Scientist: One arginine stands out at this site, closing an arginine-rich stretch and lying against the antibody's light chain. It belongs to our target, a deazaflavin-dependent oxidoreductase of the nitroreductase family from Actinomycetes: MFGSPLVGVVNRLFVGLLGAPVLGRFARRGLTRIRYVGRRSGRTVETPVGYRRAGDEIVINVLAPDKKVWWRNFTGDGGPITLLDVDGGRAGYAVAHRDARGRVEVRVRLG

The starting antibody Fv is: VH: QVQLVQSGAEVKKPGASVKVSCKASGYTSTWHYAHWVRQAPGQGLEWMGRILIIIDIKKYAPRLQDRVTMTRDTSTSTVYMELSSLRSEDTAVYYCARMPFDTTAELYWGQGTTVTVSS VL: DVVMTQSPLSLPVTLGQPASISCKSSQSFVDDDREYNVNWFQQRPGQSPRRLIYETSKRDSGVPDRFSGSGSGTDFTLKISRVEAEDVGVYYCMQTIGGSWTFGQGTRLEIK

Predicted structure:
């Protein structure tokens, strides 16, 4: 998100932009708020994220994933998610994957 | 107004199965969880499991997972709970409840279905 | 396993007086800077449960303002500022953990 006032929020938004390959993805990037109910807290959560999109697939690269907890809501079998600022608000299903190098992607199939 | 209407009371013998239905009227959203909760006579509330209606993804209470099956029919806005290998301790009122997947602010209950398992 | 422990289990109250029900969770605080929260339900005889409070302190639609919830960490409280005859029933706390619902054992509220 351009113009975010907090260092943590700004870092996440810029990290979303920086995490995509420079050569291939600038035209398909976006910013959105996500909404879900926390798996452990049981609380409704909204947070901004940067994403890349191809069709009905959304990819969120989570930089510094060990300092962030939200993606853990979507580990294992994953869970439903709302992308509030994609197509005027879209529901989808999110699955978080952590690779051998410790990088985390959250992939969302829009419904 | 959203209403959840459950199927009628059942009397079953031990070893049989029961299938309880819960039909939503007043809307058709499939982006809800449907939960099932039961209550034996004089006892507290026991959560049995849930189903995410749009994708048919389920989570069952560990104590019941070998005997419970939750399904849905989106064309009729109906969810089902089937409990097999019935025992006398399965005598209870069975409730369905629904809530949106992405907010805790809305929760709707069915009227309950009495299931009696008599030897 | 998470256990929700209510106290008292039986609560006789004089009409018009306040009542307080405690609920304690065996689950420790989660690591995402979010507090646990609790839901409170009322069940009148022969009826479906009715949610009174969600997310610890938010009243559900149509719930009278004499009902309030509070708490943090693992300790939660439901208060009724003045008990009315229609408040007779069993009260349950509940937490959502991993999408599962865990209920307390219930508190039976009766008028003395």
């Amino acid at each position: 998100m351009f113009g975010s006032p907090l260092v943590g929020v700004v870092n996440r938004l810029f990290v979303g932009l920086l995490g995509a390959p420079v050569l291939g993805r600038f035209a398909r990037r976006g910013l959105t708020r996500i909404r879900y109910v926390g798996r452990r807290s049981g609380r409704t959560v909204e947070t901004p994220v940067g994403y890349r999109r191809a069709g009905d697939e959304i990819v969120i690269n989570v930089l510094a994933p060990d300092k962030k907890v939200w993606w853990r809501n979507f580990t294992g079998d994953g869970g439903p998610i709302t992308l509030l600022d994609v197509d005027g608000g879209r529901a989808g299903y999110a699955v978080a994957h952590r690779d051998a190098r410790g990088r985390v992607e959250v992939r969302v199939r829009l419904g | 107004q959203v209403q959840l209407v459950q199927s009628g009371a059942e009397v079953k013998k031990p070893g049989a199965s029961v299938k309880v239905s819960c039909k939503a009227s007043g809307y058709t959203s499939t982006w809800h969880y449907a939960h099932w909760v039961r209550q034996a006579p004089g006892q507290g509330l026991e959560w049995m499991g849930r189903i995410l209606i749009i994708i048919d993804i389920k989570k069952y209470a560990p104590r019941l997972q070998d005997r419970v099956t939750m399904t849905r029919d989106t064309s009729t806005s109906t969810v089902y709970m089937e409990l097999s290998s019935l025992r006398s301790e399965d005598t209870a009122v069975y409730y369905c409840a629904r809530m949106p997947f992405d907010t805790t602010a809305e929760l709707y209950w069915g009227q309950g279905t009495t299931v009696t398992v008599s030897s | 396993d998470v256990v929700m422990t209510q106290s008292p289990l039986s609560l006789p109250v004089t009409l018009g007086q306040p009542a307080s029900i405690s609920c304690k969770s065996s689950q420790s605080f989660v690591d995402d800077d979010r507090e646990y929260n609790v839901n409170w339900f009322q069940q009148r005889p022969g009826q479906s449960p009715r949610r009174l409070i969600y997310e610890t302190s938010k009243r559900d639609s149509g719930v009278p303002d004499r009902f309030s919830g509070s708490g943090s960490g693992t300790d939660f409280t439901l208060k009724i500022s003045r008990v009315e005859a229609e408040d007779v029933g069993v009260y349950y706390c509940m937490q959502t953990i991993g999408g599962s619902w865990t209920f307390g054992q219930g508190t039976r509220l009766e008028i003395k």

Colleague: Nothing here is measured in a lab: the structures are predicted, and each effect is judged from the computed interface. Binder residues carry HC or LC, for heavy or light chain, and numbering is sequential along each chain.

Scientist: In CDR-L1, LC E35 makes a backbone hydrogen bond to target R43, and LC N37 bonds to the backbone of target S41. What verdict would you give LC E35D+N37S?

Colleague: Favourable; predicted binding rises greatly, making this variant the reference, the design that further edits build on. LC D35 adds a salt bridge to target R43, while LC S37 adds backbone pairing with target S41 and rests against R43. Serine may let the backbones approach, though neither edit is isolated.

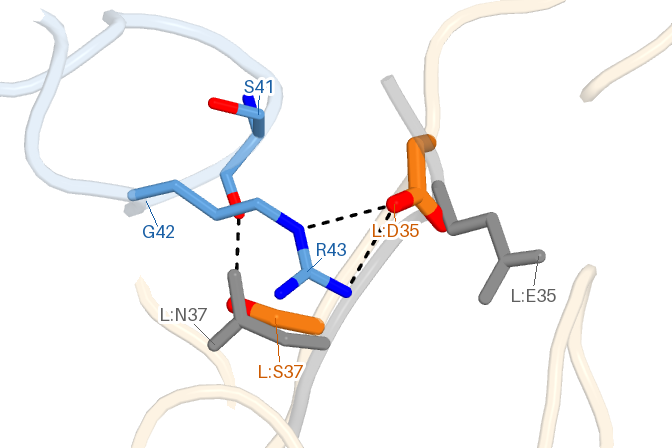
LC E35D+N37S beside target S41, G42 and R43, with old side chains gray, new ones orange and target residues blue. Only one of the repeated predictions is pictured each time, with dashes for its possible hydrogen bonds; the text goes by what most predictions agree on, which may be fewer bonds.

Scientist: LC S37Q+T56D replaces that serine and a CDR-L2 threonine that grazes target R43. Tighter, looser or the same?

Colleague: Looser in the prediction, so the reference stays. LC D56 forms a salt bridge with target R43. LC Q37 keeps the backbone pairing, but its other hydrogen bond moves from target S41 to G42. Glutamine may be too long here, or the aspartate may cost more than it gains.

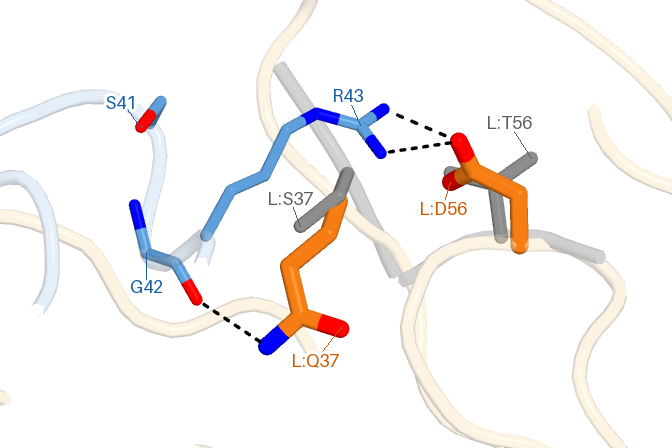
LC S37Q+T56D with target S41, G42 and R43.

Scientist: LC D35 and LC Y36 bond to target R43, and the tyrosine also touches target R40. In CDR-L3, LC G98 pairs with the backbone of target R39, while LC G99 has no lasting contact. Does LC D35E+Y36A+G98D+G99Y damage the interface?

Colleague: No, predicted binding benefits, and this becomes the reference. LC E35 and LC A36 keep only their backbone bonds to target R43. LC D98 adds a salt bridge to target R39. LC Y99 lies against target V37 and R39, hydrogen bonding to N73 and the V37 backbone. The CDR-L3 gains plausibly outweigh the CDR-L1 losses.

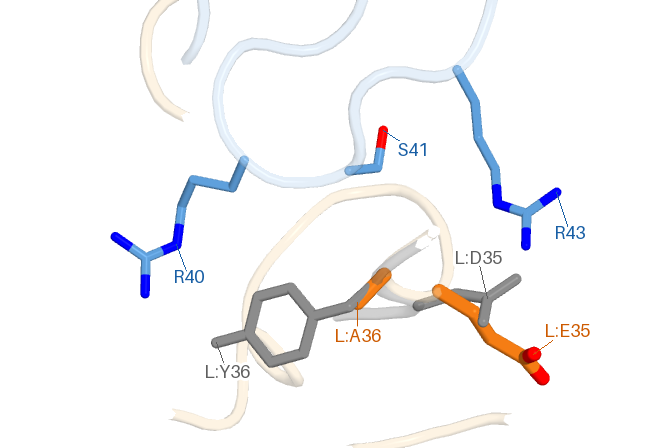
LC D35E+Y36A with target R40, S41 and R43.

Scientist: LC R34 only brushes target S41, R43 and V45, and LC A36 has that backbone bond. Which way does affinity move with LC R34G+A36P?

Colleague: Nowhere much in the model, so neither edit is kept. LC P36 retains the bond, and LC D33 gains hydrogen bonds to the target backbone from R39 to S41. The contacts don't explain why those gains bring no benefit.

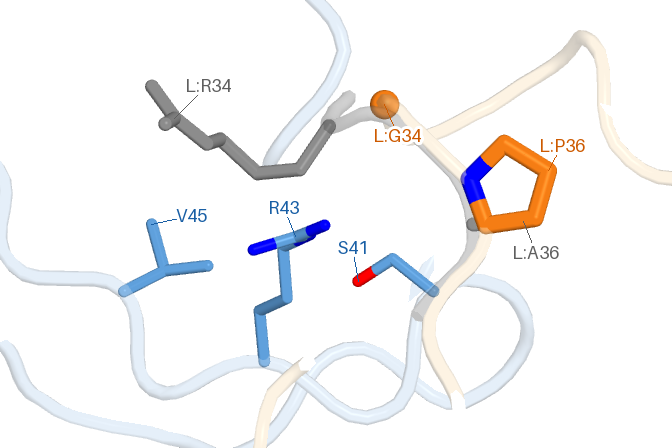
LC R34G+A36P with target S41, R43 and V45.

Scientist: In CDR-H3, HC D102 forms a salt bridge with target R35 and hydrogen bonds to T82. HC T103 skims target V37 and T44, while HC T104 sits against the former and bonds to the latter. Would HC D102Y+T103L+T104V compromise the hold?

Colleague: Yes, severely, by prediction, and the reference stands. HC Y102 and HC V104 make only glancing contact, and HC L103 has no steady partner. Losing the charge pair and hydrogen bonds probably outweighs the packing gained elsewhere on target P80 and Y93.

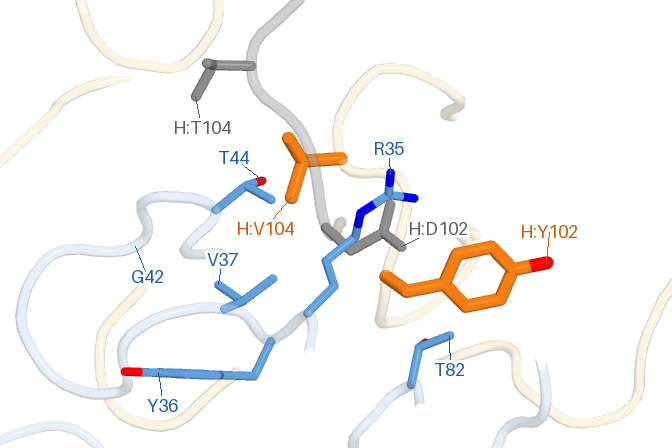
HC D102Y+T104V with target R35, V37, T44 and T82.

Scientist: What is your verdict on HC D102W + LC E35Y, replacing that same aspartate and the glutamate whose backbone bonds to target R43?

Colleague: Unfavourable; computed binding goes down, and the variant is dropped. LC Y35 preserves the backbone bond. HC W102 leans on target R35 but loses the salt bridge and the bond to T82, which seems the likelier cause.

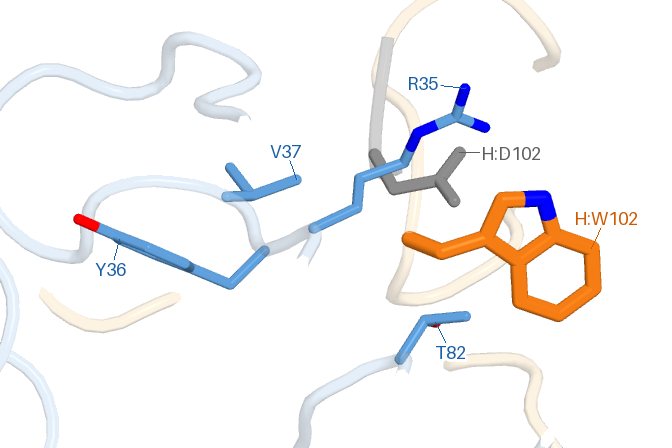
HC D102W with target R35, Y36, V37 and T82.

Scientist: LC D33 touches target V69, LC A36 bonds to target R43, LC S37 pairs with target S41, and LC D98 bridges to target R39. Is LC D33L+A36Q+S37R+D98S tighter, looser or the same?

Colleague: Far looser, as modelled, so we keep the reference. LC L33 loses its contact, LC S98 lacks the salt bridge, and LC Q36, LC E35 and LC T56 no longer bond to target R43. LC R37 keeps the backbone pairing but puts positive charge beside that arginine. Repulsion may unsettle the loop, though the edits can't be separated.

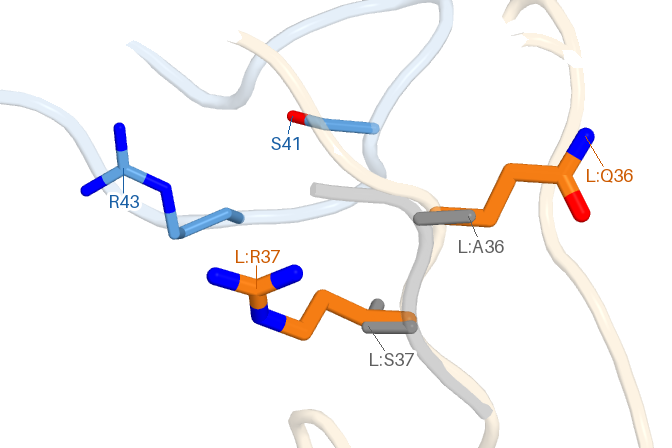
LC A36Q+S37R with target S41 and R43, the old binder overlaid on the new pose.

Scientist: In CDR-L1, LC S28 has no steady partner, LC D32 bonds to the backbone of target S41, and LC R34 skims the surface. Does LC S28D+D32E+R34H harm the interface?

Colleague: No, binding is expected to hold, and the reference is unchanged. LC D28 remains unengaged, LC E32 trades the bond for contact with target V69, and LC H34 meets target V45. These positions seem tolerant.

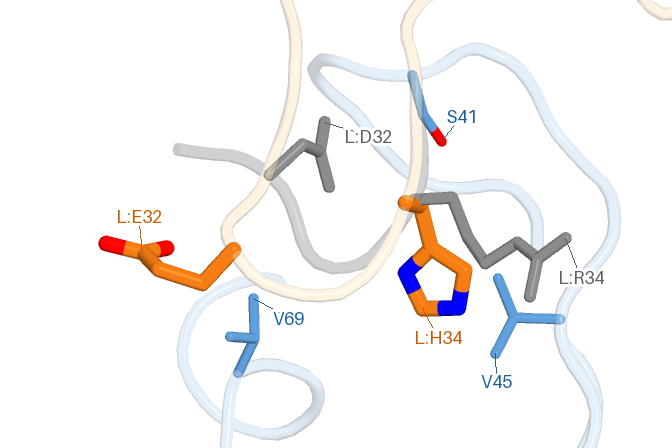
LC D32E+R34H with target S41, V45 and V69, the old binder overlaid on the new pose.

Scientist: HC Y33, in CDR-H1, grazes target P80. Where does affinity go with HC Y33F + LC D32G+R34G+E35D, which also changes those CDR-L1 residues facing target S41 and R43?

Colleague: Predicted affinity stays about level, so the reference remains. HC F33 settles against target P80, both glycines make faint contact, and LC T56 loses its bond to target R43. LC D35 keeps its backbone bond but forms no salt bridge this time, so aspartate there doesn't guarantee one. Small gains and losses may cancel.

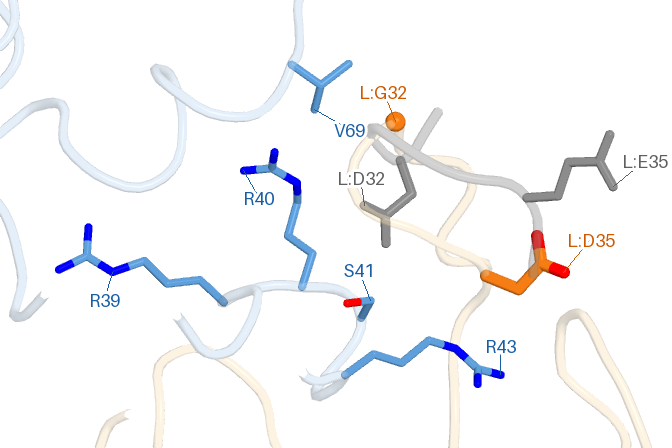
LC D32G+E35D with target R39, R40, S41, R43 and V69.

Scientist: LC F29 rests on target R40, HC D102 and LC D98 bridge to target R35 and R39, and LC Y99 engages target V37, R39 and N73. Would HC D102F + LC F29Y+D98E+Y99D compromise the hold?

Colleague: Yes, the predicted loss is large, and nothing carries forward. LC Y29 still touches target R40, but both salt bridges vanish, LC D99 disengages, and HC T104 loses its backbone bond to target T44. Damage to both CDR3 loops probably contributes. LC E98 keeps the charge without the bridge, suggesting geometry matters too.

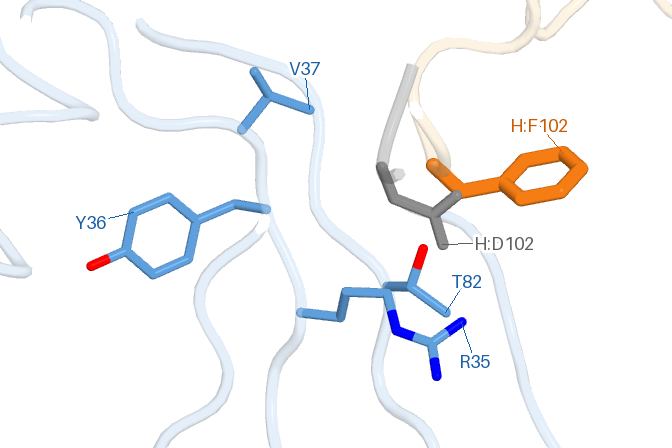
HC D102F with target R35, Y36, V37 and T82.

Scientist: HC F101 nestles against target P80, I81, T82 and A91, while HC T104 engages target V37 and T44. Your verdict on HC F101W+T104E?

Colleague: Strongly unfavourable for predicted binding; the reference stays. The model can't place this variant reliably, so there are no new contacts to interpret. The larger side chains may simply not fit.

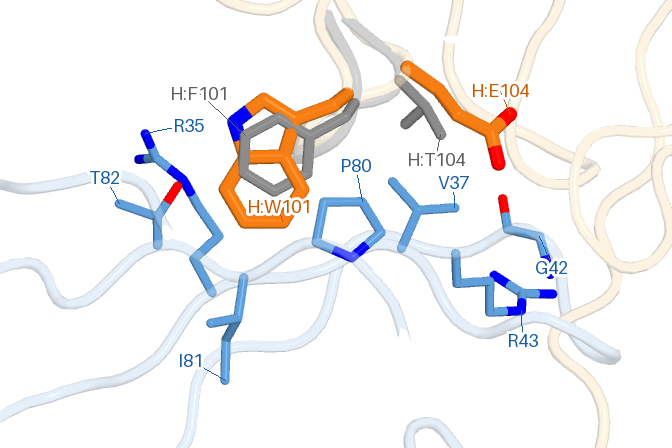
HC F101W+T104E overlaid on the reference pose, with target R35, V37, R43, P80, I81 and T82.

Scientist: HC K58, in CDR-H2, has no persistent contact, and LC D32 bonds to target S41. Tighter, looser or the same with HC K58T + LC D32P?

Colleague: About the same, as computed, so neither is adopted. Neither new residue holds a target contact, which again suggests that the bond from LC D32 is dispensable.

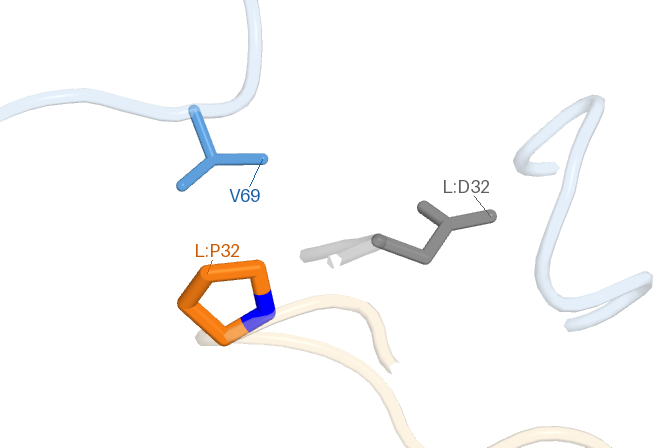
LC D32P with target V69, the old binder overlaid on the new pose.

Scientist: HC D102G + LC Y99K replaces the aspartate at target R35 and T82 and the tyrosine at target V37, R39 and N73. Does that damage the interface?

Colleague: Yes, predicted binding suffers greatly, and the reference is retained. Both new residues merely brush the target, and HC F101 loses contact with target I81 and T82. Glycine can't supply a salt bridge, and lysine is probably a poor substitute for a ring beside an arginine.

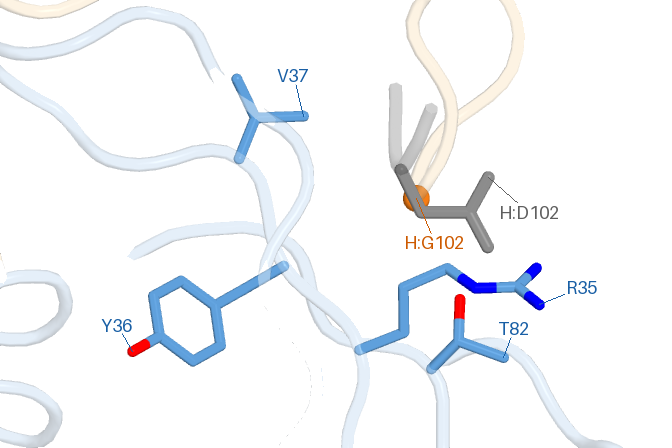
HC D102G with target R35, Y36, V37 and T82.

Scientist: HC W31 in CDR-H1 covers target P80, A91 and G92, HC I55 in CDR-H2 touches target Y93, and LC R34 grazes target S41, R43 and V45. Which direction does affinity take with HC W31N+I55F + LC R34G?

Colleague: Upward in the prediction, giving a new reference. HC N31 and LC G34 hardly reach the target, but HC F55 spreads across target G92, Y93 and G111. HC Y33 and HC L52 gain packing on target P80 and Y93 respectively, and LC D32 bridges to target R40. HC F101 loses target T82, and LC T56 its bond to target R43. The heavy chain may sit better on this patch, though no single edit can take the credit.

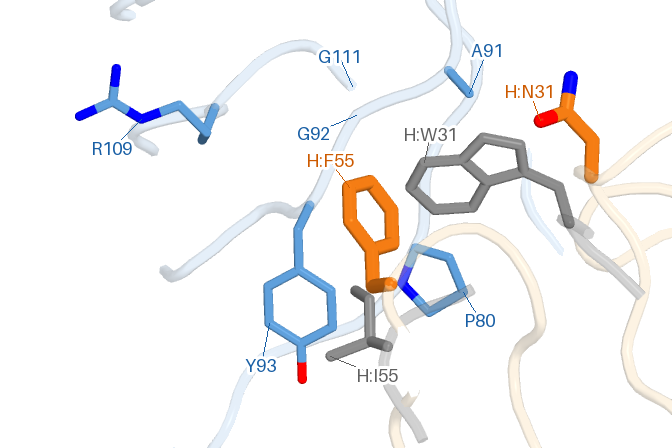
HC W31N+I55F with target P80, A91, G92, Y93, R109 and G111.

Scientist: Which design ranks highest overall?

Colleague: That one, with a confidently modelled interface and predicted binding far above the start. It carries HC W31N+I55F and LC R34G+Y36A+N37S+G98D+G99Y: VH: QVQLVQSGAEVKKPGASVKVSCKASGYTSTNHYAHWVRQAPGQGLEWMGRILIIFDIKKYAPRLQDRVTMTRDTSTSTVYMELSSLRSEDTAVYYCARMPFDTTAELYWGQGTTVTVSS VL: DVVMTQSPLSLPVTLGQPASISCKSSQSFVDDDGEASVNWFQQRPGQSPRRLIYETSKRDSGVPDRFSGSGSGTDFTLKISRVEAEDVGVYYCMQTIDYSWTFGQGTRLEIK

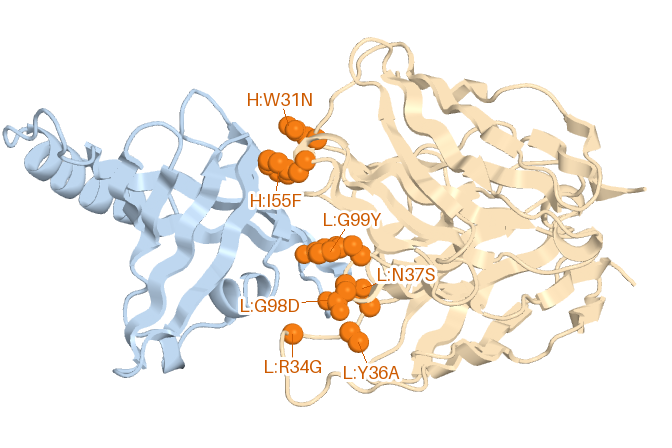
The whole final complex, with the target pale blue, the binder pale orange and side chains that differ from the start as orange spheres.

Scientist: So what does this target want from a binder?

Colleague: Along the arginine-rich stretch, the predictions favor aspartates at HC 102 and LC 98, facing target R35 and R39. They favor small hydroxyl side chains at LC 37 and HC 104, by target S41 and T44, and tyrosine at LC 99, reaching target V37 and N73. LC 35 and LC 36 bond to target R43 through the backbone and accept several side chains. The target patch around P80 and Y93 suits hydrophobic residues such as HC F101, HC F55 and HC L52.

Because the edits come in groups, these preferences are inferences. The predictions leave room at LC 32 and LC 34, but argue against removing the acid at HC 102, putting long or positive side chains at LC 37, placing a charge at LC 99, or enlarging HC 101 and HC 104 together.